# A designed minibinder for spermidine synthase from Myxococcia

Target, spermidine synthase: MKPRKVLDETTTPDGSPLVLAIEAGHYMISVGGVPLMSSEMYGSEQAMAHYAHEELAACPGPRVLVGGLGMGFTLRAALDTFGEGAKITVAELMPELVHYNRGELGDLAGRPLEDPRVELFEGDVRRPLEDRRWDVVLMDVDNGPHSFTAKSNGSLYDQRGVERMTDCLDPGGVLVVWSAYPSPGFEERIARTGLSCRTEHVRGRWPIRKGPRHVLTIASRPK

Starting binder: DEDDEFDRRDIESLQQLLRALRDAAQEEGFPLNNFRRLIRMLYRAQKNANIEDFERLKRRLKRLKRQVDDPELRAVIQHLLDRIQDIIDDLEDR

Backbone model:
Amino acid sequence: MKPRKVLDETTTPDGSPLVLAIEAGHYMISVGGVPLMSSEMYGSEQAMAHYAHEELAACPGPRVLVGGLGMGFTLRAALDTFGEGAKITVAELMPELVHYNRGELGDLAGRPLEDPRVELFEGDVRRPLEDRRWDVVLMDVDNGPHSFTAKSNGSLYDQRGVERMTDCLDPGGVLVVWSAYPSPGFEERIARTGLSCRTEHVRGRWPIRKGPRHVLTIASRPK
Amino acid sequence: DEDDEFDRRDIESLQQLLRALRDAAQEEGFPLNNFRRLIRMLYRAQKNANIEDFERLKRRLKRLKRQVDDPELRAVIQHLLDRIQDIIDDLEDR
């Protein structure tokens, strides 16, 4: 393994160390010592937008919520998929990720925050989920609904969290949730909403069948 | 070169998942020795980069899955099995 070179060290608002590094030509971001994102593979983010578009009822100019900015790949996938009429809001809680996407990392996903279709919401994704209606919700926060770490976003994916993510969908709307690994409990909570629900297993280099396997939970509201 | 980097990073991701699974299983009272062995087997499989070591790891994980009743833990173990099979398939395609 080639050595990691640290490019920036800072502290998140909750006091956790954040490290931006480069390893083998790819950027990596770690929070609290846990690697959260890498620039090496982003096929699963492209797959999120792909499956959301496949499931979405005909909708010119869809309203799209992207939960989590990361390195911008999910937002870029949404911009590339939903067309020029789309209105896309990205919610990001960590100001450091916004700073990196406006600066050093911006070119990785083609500077998606500069696209005129994009509204940045700097804050907790729960707010736009509660306050607005959406045609598409793409949730890409942390490791998803099942996390073994002590810093999981438990209330985001519990029963009330599922209600937030699904109640905000207009008829014909679609929710896609990214998970590092499966959560039968989360899938059961989605099923209790009455929405149709399925999972797709995708590789990090999607559509190529290479890279780590991840899980997309896809839920749709009938027209 | 890209395949080599992918295999190594996928294995680091598997090691992290195995450690997280160990910690979750410890809270449920399962013995740690099974997980220490799995972690050592994964390290050896990574170092040797051969199909047989990954096949042995799969067999041990299947045995563990049969001993676990918790659906969430079983789903994670199955995910590990699927990812190891992906590595085996990648190695066979070389």

All structures and binding effects described here were computed, not measured, and may be mistaken.

Round 1. D10I replaced an acidic residue in the binder's first helix that lay against target Pro212. In summary, the change was a predicted setback, and the starting design remained the parent sequence. The variant could not be placed on the target with confidence, so its contacts offered no explanation. Isoleucine would ordinarily suit the nonpolar face of a proline, but it brought no benefit in this sequence.

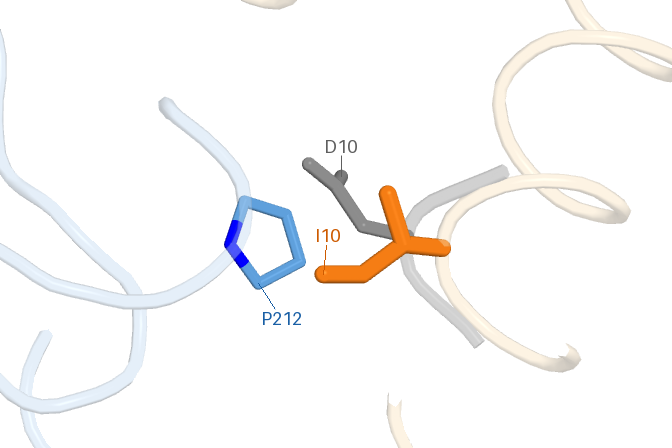
D10I near target Pro212, with the variant laid onto the parent's pose, the old side chain in gray, the new one in orange and the target in blue. These views use one predicted model apiece and draw its polar contacts as dashes; the text follows the consensus of the predictions, so the two can differ.

Round 2. L17V shortened a side chain in the first helix that rested on target Tyr181. The L17V form of the binder was predicted to grip the target more tightly, and it became the parent sequence. Val17 still rested on Tyr181. With the partner unchanged, the gain may have come from fit: valine keeps the nonpolar contact and could let the helix settle closer to the aromatic ring.

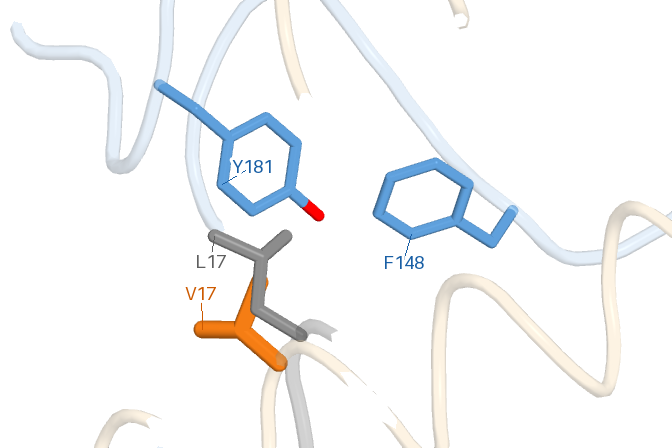
L17V with target Phe148 and Tyr181.

Round 3. F6I exchanged an aromatic ring in the binder's N-terminal loop, which touched target Lys210 and Gly211, for a branched aliphatic group. The computed call was no real difference, and the parent kept Phe6. Ile6 made no lasting contact with the target. Since the ring's contacts could be given up at no apparent cost, they probably contributed little.

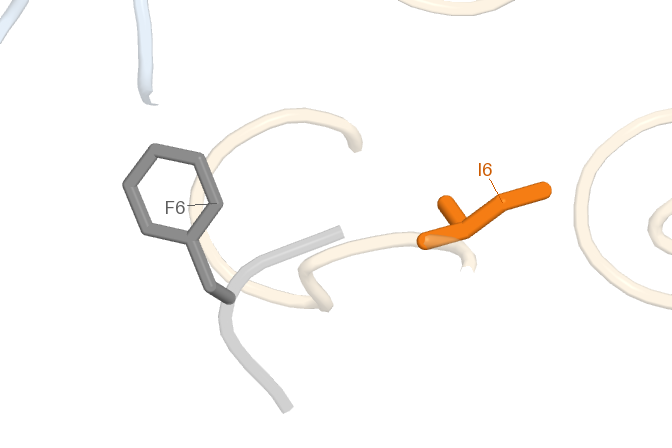
F6I, with the parent binder laid onto the variant's pose and no target residue near enough to be drawn.

Round 4. R9A/D10H altered two neighbors in the first helix. Arg9 had formed a salt bridge with target Glu40, and Asp10 had lain against target Pro212. Computed against the parent sequence, the outcome was positive for binding, and both changes were kept. Ala9 now touched target Met41 and His10 touched target Gly211, while binder Arg83 gained hydrogen bonds to the backbone of target Ala180 and Arg213. The salt bridge was evidently dispensable here, as solvent-exposed ion pairs often are. Losing the long arginine may have let the helix sit differently, although neither change could be credited alone.

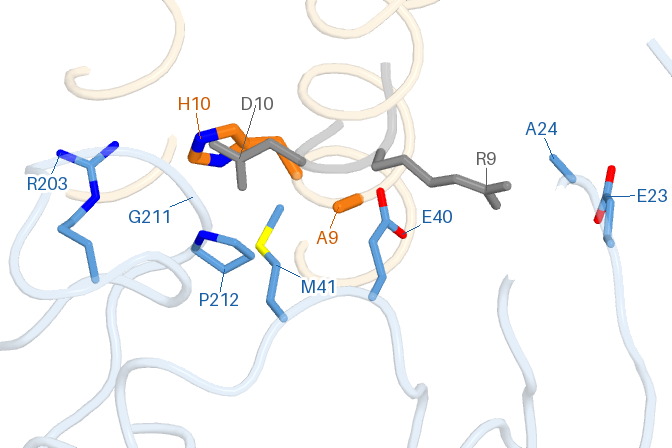
R9A/D10H among target residues including Glu40, Met41, Gly211 and Pro212.

Round 5. H10I/Q16Y again changed the first helix, where His10 touched target Gly211 and Gln16 only grazed target Val34, Pro35 and Asn143. The pair amounted to a predicted improvement and was carried forward. Ile10 covered both Gly211 and Pro212. Tyr16 lay against target Val34, Asn143 and Ala180 and formed a hydrogen bond with Asn143. Tyrosine plausibly suited this mixed patch by offering a ring to the nonpolar groups and a hydroxyl to the amide. The two contributions were not separated. Isoleucine at position 10 had been unfavorable in round 1, so either its value depended on the surrounding changes or the tyrosine outweighed its cost.

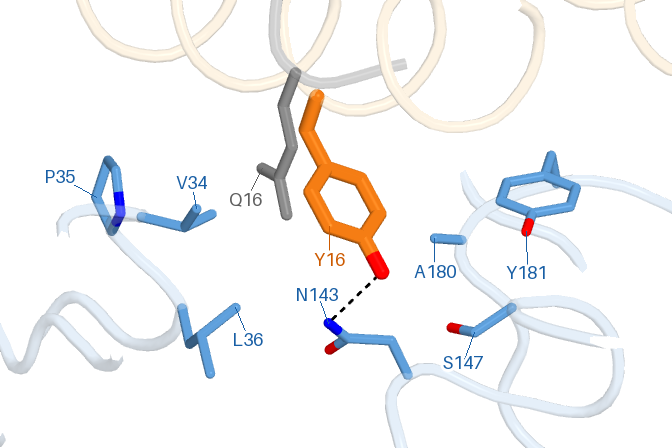
Q16Y among target residues including Val34, Pro35, Asn143, Ala180 and Tyr181.

Round 6. E72D removed one methylene group from a residue in the binder's fourth helix. Glu72 had been hydrogen-bonded to target Ser183 and the backbone of Gly185, and had leaned on Pro184, where a target helix begins. The E72D form was predicted to hold the target far less tightly and was discarded. Asp72 retained the Gly185 bond and the Pro184 contact and now touched target Ser147, while binder Ala75 picked up target Pro182. The bond to Ser183, however, was gone. Because the charge was the same, reach was the likely issue: glutamate seemed long enough to engage the serine and the start of the helix together.

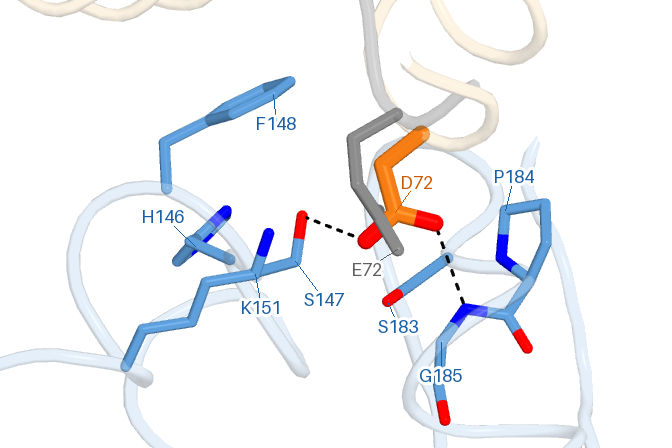
E72D with target residues including Ser147, Ser183, Pro184 and Gly185.

Round 7. A9N put a polar amide in the first helix where alanine had only brushed target Glu40, Met41 and Pro212. The call was much worse for predicted binding, and Ala9 stayed. No reliable pose emerged, leaving the cause uncertain. Asparagine favors helices much less than either alanine or the original arginine, so it may have unsettled the beginning of this one.

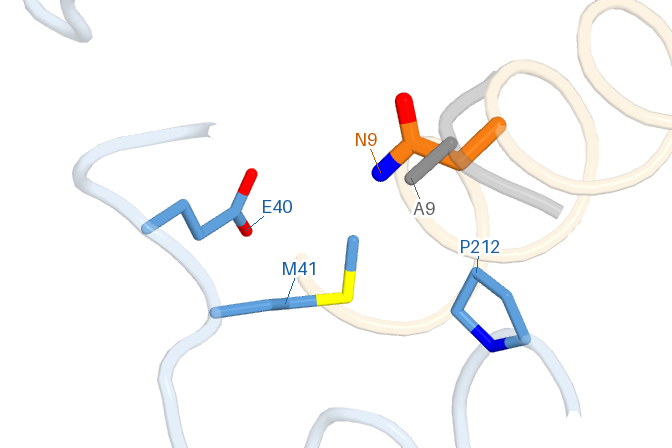
A9N with target Glu40, Met41 and Pro212.

Round 8. H79I replaced a histidine in the fourth helix that formed hydrogen bonds with the backbone of target Ala180 and Arg213 and nestled against Tyr181, Pro182 and Arg213. Relative to the parent sequence, the computed outcome was strongly negative for binding, and His79 was retained. The variant had no dependable placement on the target. Isoleucine can supply nonpolar surface but has no side-chain donor or acceptor, so it probably left those backbone groups without a partner. Its branched shape would also be a poor substitute for the flat imidazole ring.

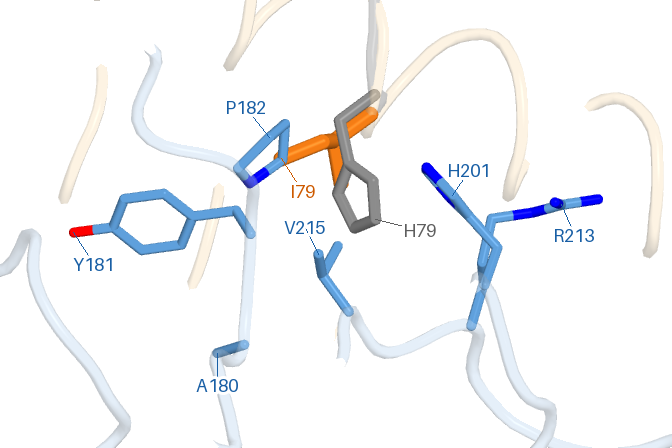
H79I, with the variant laid onto the parent's pose, among target residues including Ala180, Tyr181, Pro182 and Arg213.

Round 9. D1N neutralized the side chain of the binder's first residue, which had no persistent contact with the target. In summary, the change was predicted to be neutral, and it was not adopted. Asn1 likewise found no regular partner, consistent with a loose terminus whose charge mattered little to recognition.

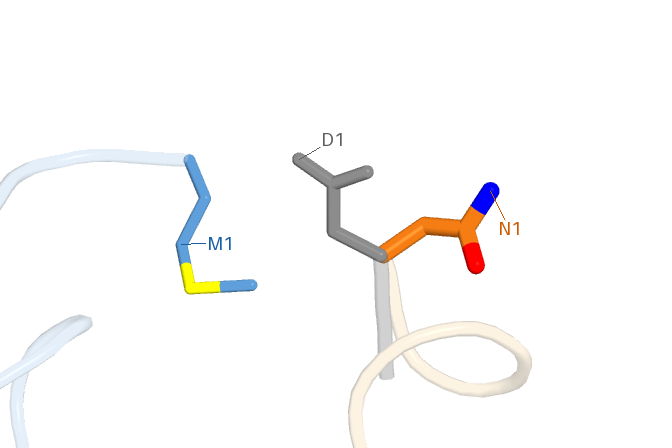
D1N with target Met1.

Round 10. E27W/D86E changed a residue in each of two helices. Glu27, in the first, had touched target Thr149, while Asp86, in the fourth, had formed salt bridges with target Arg203 and Arg213. This form of the binder was expected to grip far more weakly, and neither change was kept. The modelled complex was too uncertain to yield contacts. The bulky tryptophan might have crowded the surface near Thr149, or the longer glutamate might have misaligned the carboxylate between the arginines. The round could not distinguish these possibilities.

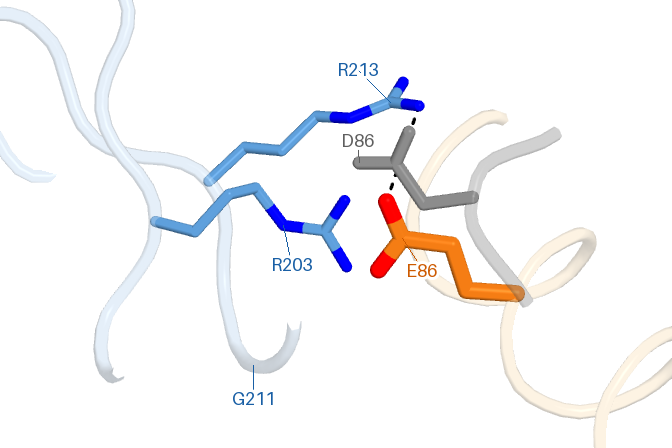
D86E with target Arg203, Gly211 and Arg213.

Round 11. E72W placed a large aromatic group in the fourth helix where glutamate touched target Pro184 and bonded to Ser183 and the Gly185 backbone. The predicted call was far worse, so Glu72 remained. No convincing bound arrangement was found. Tryptophan cannot accept hydrogen bonds as a carboxylate does, and its bulk may have been hard to accommodate. Together with round 6, this suggested that the site required both the length and the polar tip of glutamate.

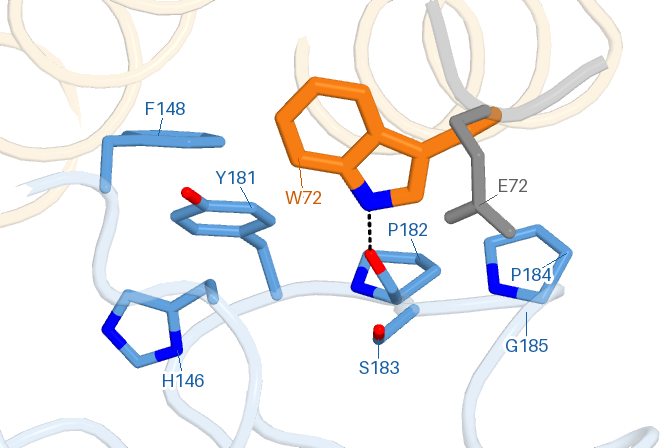
E72W among target residues including Phe148, Ser183, Pro184 and Gly185.

Round 12. A75D introduced a negative charge in the fourth helix where a methyl group had rested on target Pro184. The computed outcome was a large loss of binding relative to the parent sequence, which kept Ala75. The variant's position on the target was unresolved. A carboxylate pressed against proline would likely shed water without gaining a polar partner. It would also sit about one helical turn from binder Glu72 and might disturb that residue's bonds.

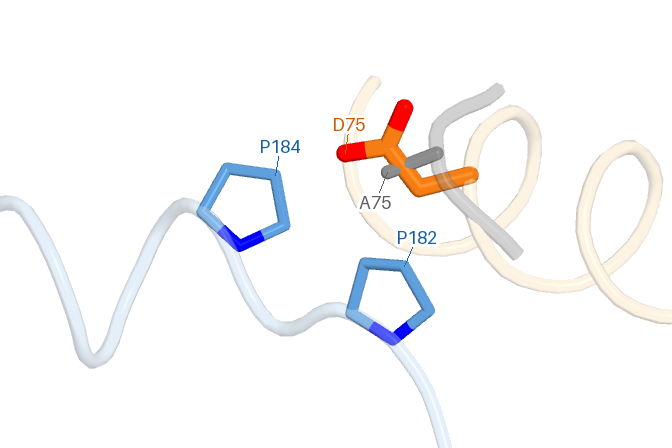
A75D with target Pro182 and Pro184.

Round 13. E5Y replaced a glutamate in the N-terminal loop that formed a hydrogen bond with target His26 but lay near the like charge of target Glu40. The overall prediction was a setback, and the parent sequence was unchanged. Tyr5 lay against both residues, without the hydrogen bond. Elsewhere, binder Glu2 came close to Glu40, binder Phe6 left target Gly211, and binder Tyr16 lost its contact with target Ala180. The loop appeared to have shifted, trading one repulsion for another and sacrificing other contacts along the way.

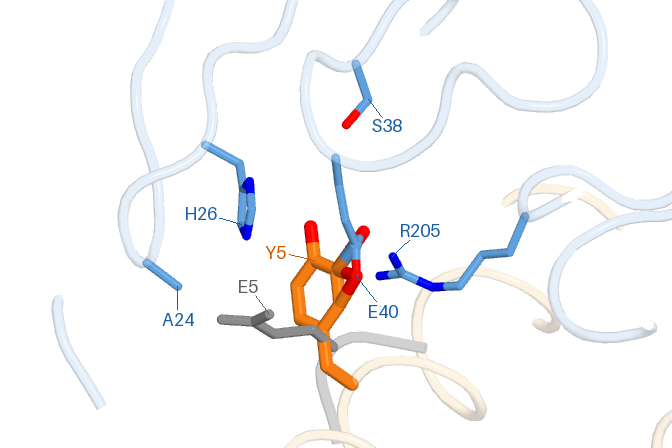
E5Y among target residues including His26, Ser38 and Glu40.

Round 14. V76I added a carbon to a side chain in the fourth helix that touched target Tyr181. The V76I form was predicted to bind more tightly and became the parent sequence. Ile76 had the same partner, so the contacts alone did not explain the gain. The longer side chain may have filled the space beside the ring more completely. Tyr181 had thus favored a smaller residue at position 17 and a larger one here, suggesting that shape mattered more than added hydrophobicity.

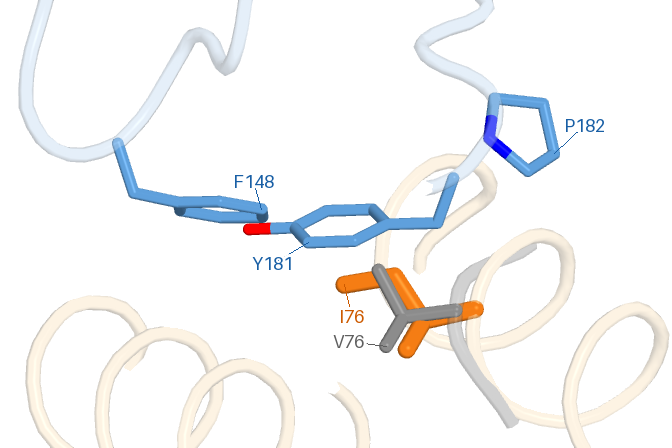
V76I with target Phe148, Tyr181 and Pro182.

Round 15. R83Q removed a positive charge from the fourth helix, where Arg83 had lain along target Arg213 and formed hydrogen bonds with the backbone of both Arg213 and Ala180. The computed call was better, and the change was kept. Gln83 preserved the contact and backbone bond with Arg213 but not the bond to Ala180. Elsewhere, binder Asp7 paired with target Arg205 while approaching Glu40, binder Glu5 moved away from Glu40, binder Ala9 settled onto target Met41, and binder Asp90 lost its salt bridge to target Arg203. Glutamine probably helped by supplying a backbone partner without setting one positive charge beside another, though these distant shifts may also have contributed.

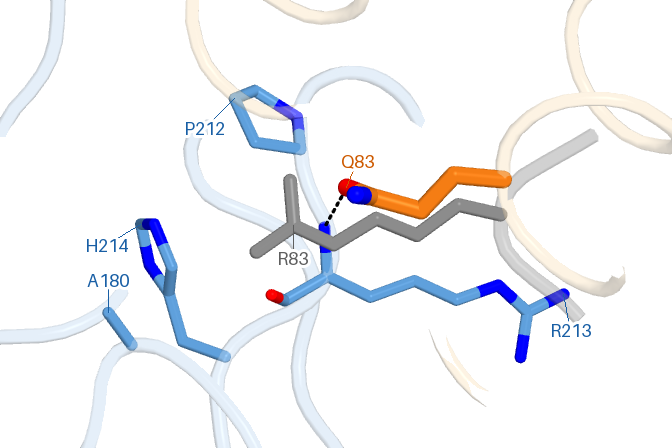
R83Q with target Ala180, Pro212, Arg213 and His214.

The best design was the product of round 15 and differed from the start by R9A/D10I/Q16Y/L17V/V76I/R83Q. Its predicted binding was far better than that of the starting binder, and its interface was modelled with confidence.

Final binder: DEDDEFDRAIIESLQYVLRALRDAAQEEGFPLNNFRRLIRMLYRAQKNANIEDFERLKRRLKRLKRQVDDPELRAIIQHLLDQIQDIIDDLEDR

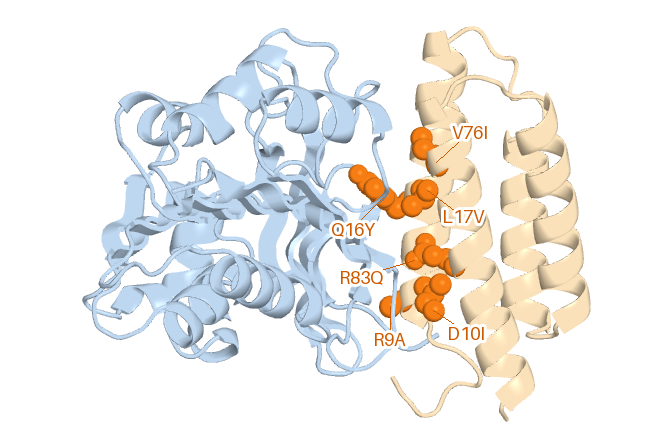
The final complex, with the target in pale blue, the binder in pale orange and the side chains that differ from the start as orange spheres.

For this target, the predictions favored a nonpolar center bordered by precisely placed polar groups. Binder Val17 and Ile76 suited target Tyr181, while binder Ala24 and Leu73, neither of them varied, covered target Phe148. In the fourth helix, the preferred residues were glutamate at 72 for target Ser183 and the Gly185 backbone, a small uncharged alanine at 75 against Pro184, histidine at 79 for the Ala180 and Arg213 backbone, and neutral glutamine at 83 beside Arg213. Binder Asp86 paired with target Arg203 and Arg213, although it was never tested alone. In the first helix, the favored combination was alanine at 9 near target Met41, isoleucine at 10 over Gly211 and Pro212, and tyrosine at 16 between Val34, Asn143 and Tyr181, each introduced alongside another change.

The predictions argued against shortening Glu72 or replacing it with a bulky ring, removing the hydrogen bonds of His79, and placing aspartate at 75, asparagine at 9 or tyrosine at 5. They also disfavored E27W/D86E as a pair, and D10I by itself in the starting sequence. None of the changes tried in the N-terminal loop improved predicted binding, which appeared to rest mainly on the fit of the first and fourth helices.